# Designing an antibody Fv against a DUF3846 domain-containing protein

Target, a DUF3846 domain-containing protein: MKGILIEPGKDPVVTTLPDTLQGMEALLQCPCEQKVLPRTPAVLVYAIYGKGLNRTYRGQPIYGTILCYGWRNNRFQPLSKDLQAEMLDRLKDTEVRV

Starting Fv, numbered sequentially along each chain: VH: QVQLQESGPGLVKPSETLSLTCTVSGFSASNYVVHWVRQAPGKGLEWLGVITLTQRAYYNTPFTSRLTISVDTSKNQFSLKLSSVTAADTAVYYCARNDWGTLDHWGQGTLVTVSS VL: EIVLTQSPDFQSVTPKEKVTITCRASQSVETALHWYQQKPDQSPKLLIKHASILQSGIPSRFSGSGSGTDFTLTINSLEAEDAATYYCQQSFGLPFTFGQGTKLEIK

This is the structural model for those sequences.
């Protein structure tokens, strides 16, 4: 399904991502967790432990590859084009500093 | 109003299986990662394991042969079973919710005593 | 496994003093290091996350610093209610590990 891939040290990219948690864990090669964004129909999926600092989002450091999907009714959804643009803008301000 | 509550028997006999339940409210067990941690009386914190969103469990090395962590998402409950217990397994057992690698919400803990 | 070593194990302190507790990791954990306070008969309470970020609802007299292997928890002006055991925890890799704890008492 259409989502955003954010790899450490790379710009966010809109691409086709796995549509199951098992596929997301296979892509991340780590056990993952999810965080539903406040007031946004989107969710971040990322590793439960931190290797390779990627981004700081709202003061929160995130390690490893980050996946961003749409979120509705407790289900992953493709990102709409409007939501893709919004999330790309939000994620550009998460520069990592080590 | 995120809450986690551990429950189970306070006393378990040596060689038997310790069974605990963590009932959660204010969030869905299908959407959050939960860890188990224990603390022997007067000792430090010991990480036991974690269950992920795919219901796969990861265990601390000393427990890989004796520990089972599971989740029943329909009941909003996590479970821990520790087999072949000894007096060294006497501890307060906690469940805790993961938030970006922190344990930001803990249950109150439940004391399990292993004694004849 | 990543070993966390705290120093000191125990400290008796006077109110209003600055208190420093250290945590050393056996390998770099980047900033994936967190601090907890535990009072007798209570669950641990998250104080500082990701080395230096103050958890919501925690008094500003608590602060954290460090990256890589060396980390510090500071209580800028100790209050009586801060008597507790303090633990560091890493989330850089599984298994998660805790330091052995630092017990603070009031003189």

All structures and outcomes described here are computed predictions, not experimental measurements.

## 1. VH T54V

The substitution VH T54V, in CDR-H2, ranks about the same as the starting design, which remains the current lead. Threonine rests against L21, Q22 and E25 on a target helix and hydrogen bonds to E25. Valine loses the bond but keeps the packing, suggesting that a small branched shape matters more here than the hydroxyl.

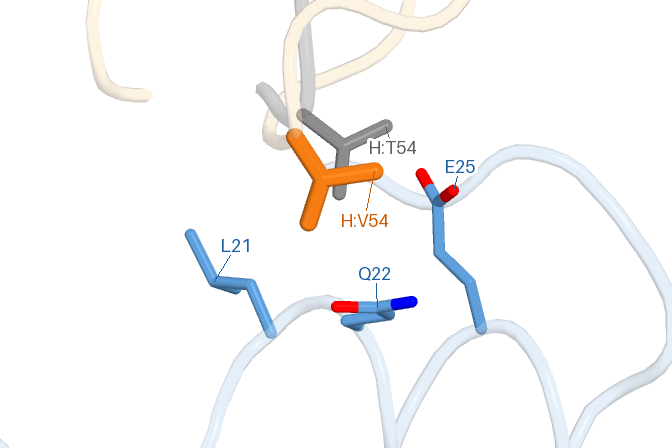
VH T54V, with the old side chain gray, the new one orange, and target L21, Q22 and E25 blue. Dashes in these pictures mark polar contacts in a single prediction; some don't hold up in repeat predictions, and the text doesn't count them.

## 2. VH N31F, VH D99E and VL E30P

Combining VH N31F, VH D99E and VL E30P gives a candidate that ranks far better, and all three are carried forward. In CDR-H1, asparagine only grazes target Q34 and N74, whereas phenylalanine packs against Q34, V36 and W71 and forms a backbone hydrogen bond with Q34. Nearby, VH S30 gains contact with target Q34, and VH Y32 and V33 with target E33.

In CDR-H3, glutamate keeps the salt bridge to target K35, although it approaches the like-charged E33. Proline in CDR-L1 gives up a hydrogen bond to the backbone of target G52. The new aromatic packing is a plausible source of the gain, but no substitution is tested alone.

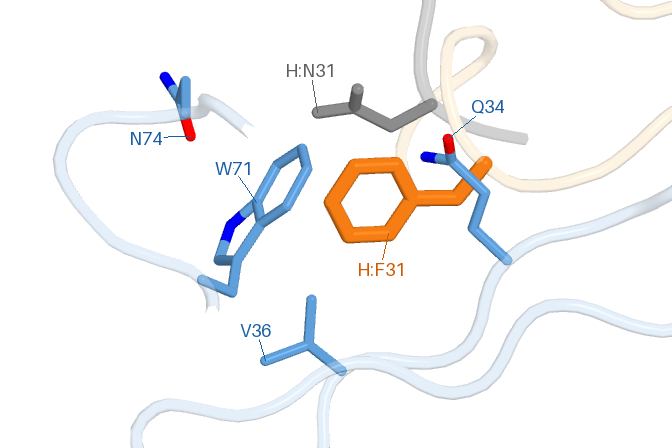
VH N31F beside target Q34, V36, W71 and N74.

## 3. VH S30Y, VH T54V and VL G93I

With VH S30Y, VH T54V and VL G93I, the design ranks far worse than the current lead. Tyrosine loses serine's backbone hydrogen bond to target Q34, and valine again drops the bond to target E25. Isoleucine in CDR-L3, like glycine, only brushes target Y49. Valine's earlier neutrality points tentatively toward the two bulkier replacements.

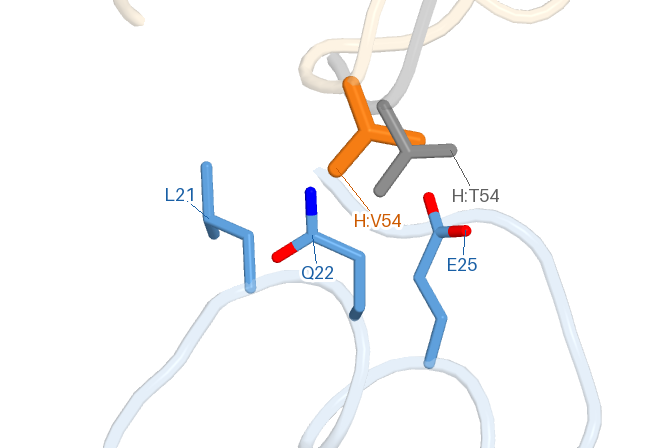
VH T54V beside target L21, Q22 and E25.

## 4. VH Y32V

On its own, VH Y32V ranks worse. The CDR-H1 tyrosine lies against target E33, while valine makes no lasting contact. Neighboring VH F31 also loses its hold on target V36 and the Q34 backbone, so the tyrosine may help position the loop.

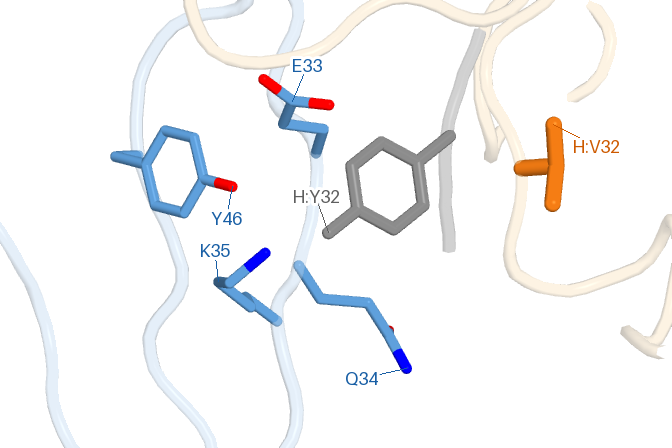
VH Y32V with target E33, Q34, K35 and Y46.

## 5. VH F31N, T54S and E99D

This candidate carries VH F31N, T54S and E99D and ranks far worse. Returning to asparagine removes the packing against target V36 and W71. Aspartate still pairs with target K35, and serine retains threonine's helix contacts. The missing ring is the most visible loss, but the other substitutions may share the cost.

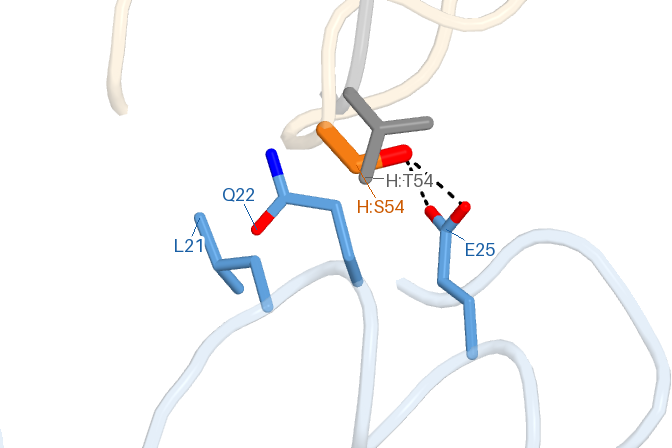
VH T54S beside target L21, Q22 and E25.

## 6. VH S30Q

VH S30Q, in CDR-H1, ranks worse than the current lead. Serine's backbone hydrogen bond to target Q34 disappears, glutamine finds no stable partner, and VH Y32 stops packing against target E33. The longer side chain may unsettle the loop while adding no contact of its own.

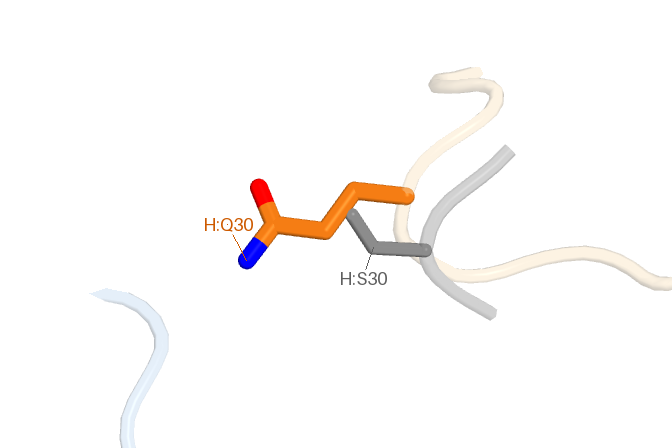
VH S30Q, with no target residue close enough to draw.

## 7. VH F31S, VH L53W and VL G93W

Together, VH F31S, VH L53W and VL G93W rank far worse. Serine hydrogen bonds to target Q34 but lacks phenylalanine's reach to V36 and W71. In CDR-H2, tryptophan keeps leucine's contacts with target C32, E33 and Q34, adding L21, V45 and a bond to the C32 backbone. The VL tryptophan merely skims target K51. Broader contact at one position does not guarantee a better design.

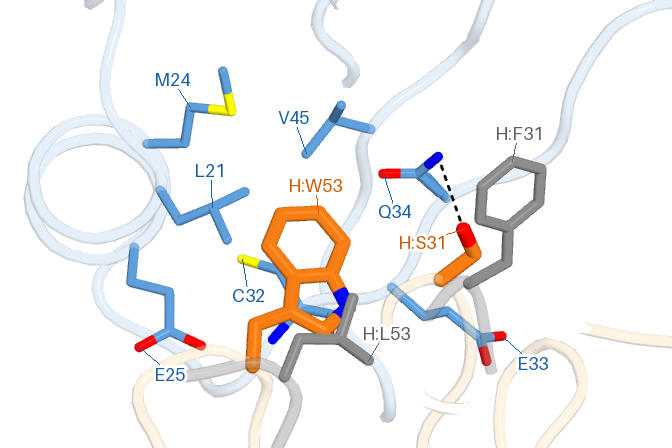
VH L53W and F31S with target L21, M24, E25, C32, E33, Q34 and V45.

## 8. VH V33R, VH W100L and VL L94Y

The candidate bearing VH V33R, VH W100L and VL L94Y ranks far worse. Arginine loses valine's contacts with target E33 and I48. The CDR-H3 tryptophan covers target Y46, I62, Y63 and I66, whereas leucine reaches only Y46 and Q60. The VL tyrosine keeps target Y49 and adds I48. Lost hydrophobic packing on the VH side is a likely cost, though the effects cannot be separated.

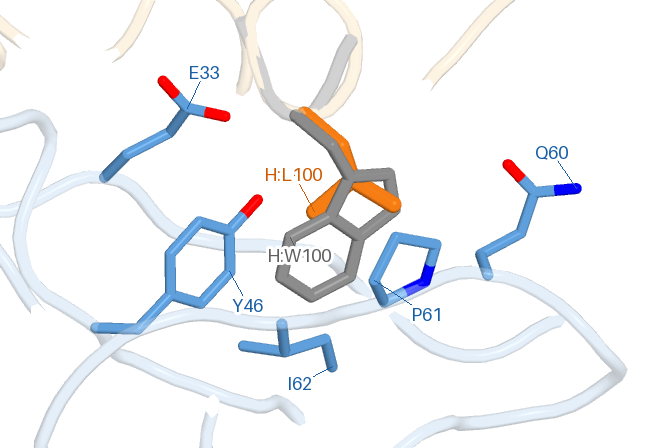
VH W100L, with the old binder overlaid on the new pose, near target E33, Y46, Q60, P61 and I62.

## 9. VH T54S

Tested alone, VH T54S ranks far worse. Serine keeps the hydrogen bond to target E25 and the contact with L21, but no longer packs against Q22. Threonine and the valine tolerated in candidate 1 share a branching methyl group that serine lacks, so that group may seat CDR-H2 on the helix. The local change is small for so large a drop, and this substitution could also account for candidate 5.

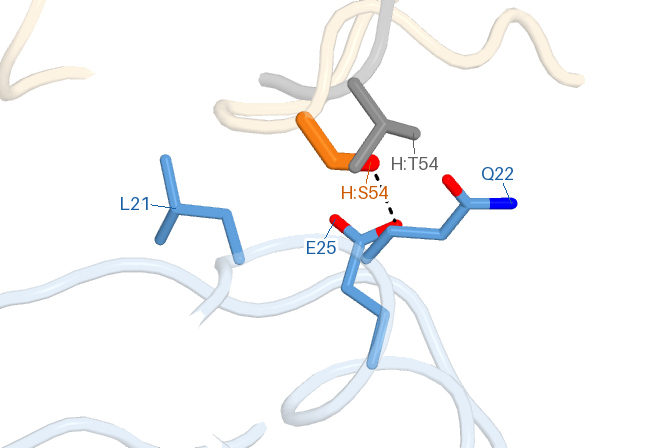
VH T54S facing target L21, Q22 and E25.

## 10. VH Y32W

With VH Y32W, the design ranks worse. Tryptophan loses tyrosine's contact with target E33, and neighboring contacts shift much as they do with valine. Since both a smaller and a larger residue fall short, tyrosine's particular shape or hydroxyl probably suits this position.

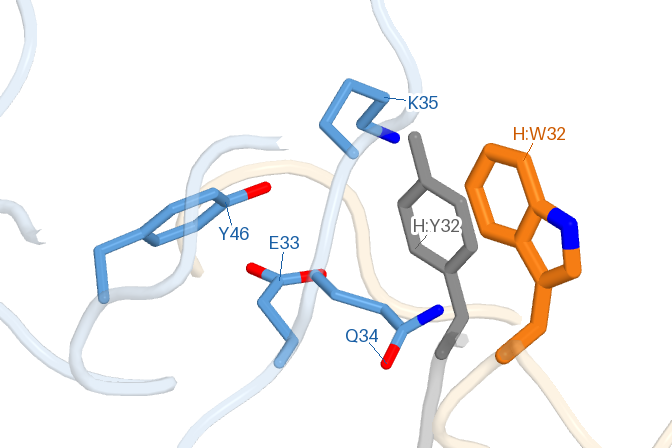
VH Y32W with target E33, Q34, K35 and Y46.

## 11. VH F31N, VH E99D and VL F92Y

The combination of VH F31N, VH E99D and VL F92Y ranks far worse. Asparagine again gives up target V36 and W71, while aspartate preserves the salt bridge to target K35. In CDR-L3, tyrosine packs against target G50, which phenylalanine only grazes. VH T54 is intact this time, which strengthens the case for VH F31 or E99 without isolating either.

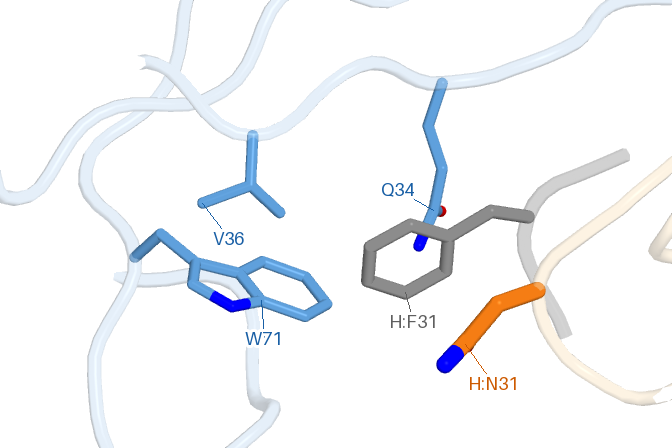
VH F31N beside target Q34, V36 and W71.

## 12. VH S30T, L53F and R56A

Introducing VH S30T, L53F and R56A yields a candidate that ranks far worse. Threonine loses serine's backbone bond to target Q34. Phenylalanine extends leucine's contacts to target L21, V45 and F76, and alanine meets target E25 where arginine had no stable contact. As in candidate 7, an aromatic residue at VH 53 accompanies lost CDR-H1 contacts, but the cause remains unresolved.

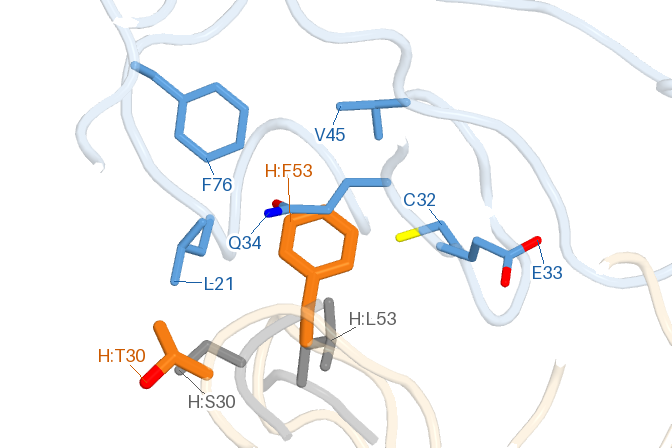
VH L53F and S30T with target L21, C32, E33, Q34, V45 and F76.

## 13. VH N98Q

VH N98Q, in CDR-H3, ranks better and becomes the current lead. Both amides hydrogen bond to target E33 and the backbone of I48, though glutamine drops the packing against E33. VH W100 regains a backbone bond to target E33, VH L53 reaches target L21, and VH F31 meets target N74. The extra methylene may let the amide bridge its partners with the loop better placed.

The backbone bonds from VH S30 and F31 to target Q34 vanish, as does the contact with target V36. Those losses alone are therefore unlikely to explain the earlier setbacks.

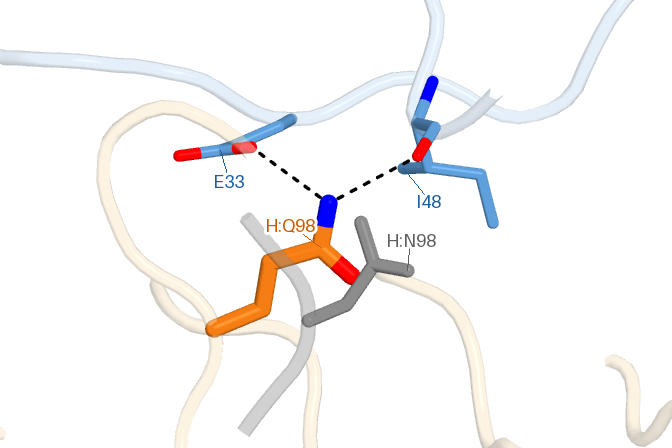
VH N98Q with target E33 and I48.

## 14. VH Q98Y

Against the current lead, VH Q98Y ranks far worse. Glutamine links target E33 and I48, but the tyrosine candidate cannot be reliably placed on the target, so it offers no contacts to compare. A rigid ring may be too bulky for a site that accommodates either amide.

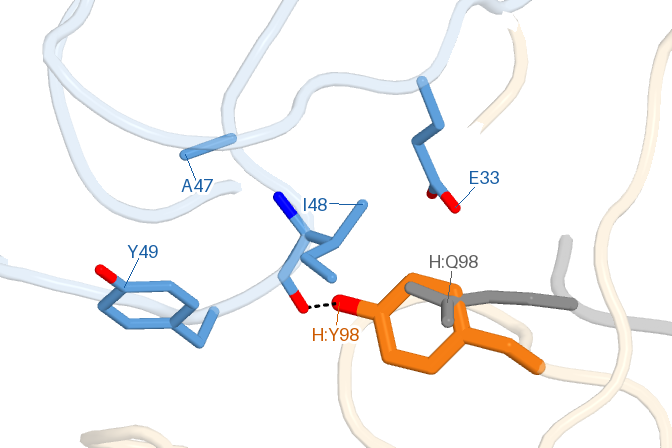
VH Q98Y with target E33, A47, I48 and Y49.

## 15. VH V34G

VH V34G, in CDR-H1, ranks about level with the current lead and is not kept. Neither valine nor glycine makes lasting contact with the target, which may explain the indifference. Elsewhere, VH L53 gains packing against target C32 while VH F31 loses it against target Q34.

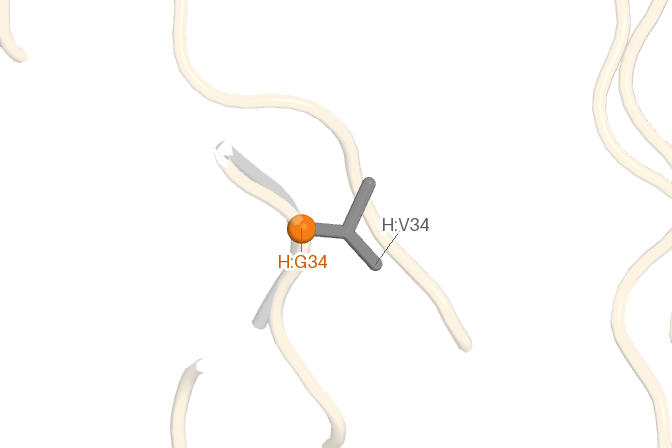
VH V34G, with no target residue near enough to show.

## The final design

Candidate 13 is the overall best. It carries VH N31F, N98Q and D99E with VL E30P, ranks far better than the start, and has a confidently predicted interface.

Final sequence: VH: QVQLQESGPGLVKPSETLSLTCTVSGFSASFYVVHWVRQAPGKGLEWLGVITLTQRAYYNTPFTSRLTISVDTSKNQFSLKLSSVTAADTAVYYCARQEWGTLDHWGQGTLVTVSS VL: EIVLTQSPDFQSVTPKEKVTITCRASQSVPTALHWYQQKPDQSPKLLIKHASILQSGIPSRFSGSGSGTDFTLTINSLEAEDAATYYCQQSFGLPFTFGQGTKLEIK

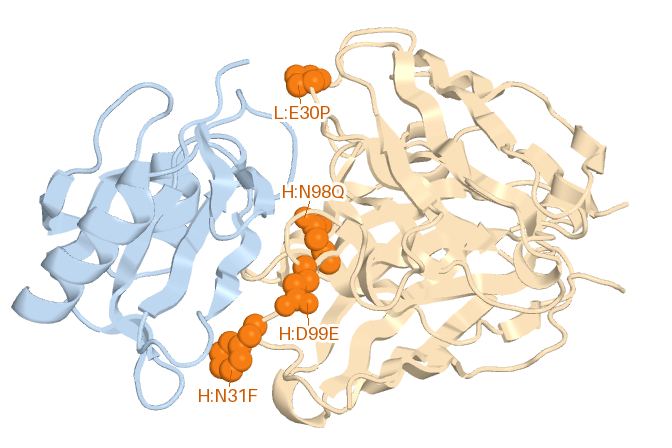
The final complex, with the target pale blue, the binder pale orange, and side chains that differ from the start as orange spheres.

## What this target wants from a binder

The predictions favor polar partners for the target strand at E33 to K35, flanked by aromatic packing. VH 98 suits an amide, preferably glutamine, linking target E33 to the I48 backbone, and an acidic VH 99 pairs with target K35. VH F31 covers target Q34 and W71, while VH W100 covers target Y46 and I62, although neither is varied alone. Against the target helix, VH 54 appears to need a small branched side chain.

The modelled VL contacts complete the interface: VL T31 and A32 meet target Y63, VL H50 and I53 meet target P61, and VL S91, F92, L94 and F96 engage the target loop at Y49 and G50. Most of these are untested.

Single substitutions argue against serine at VH 54, tyrosine at VH 98, glutamine at VH 30, and valine or tryptophan in place of VH Y32. Aromatics at VH 53, arginine at VH 33 and bulk at VL 93 are suspect only from combinations. Overall, the predictions favor side chains matched in length and shape to their sites over those that simply touch more of the target.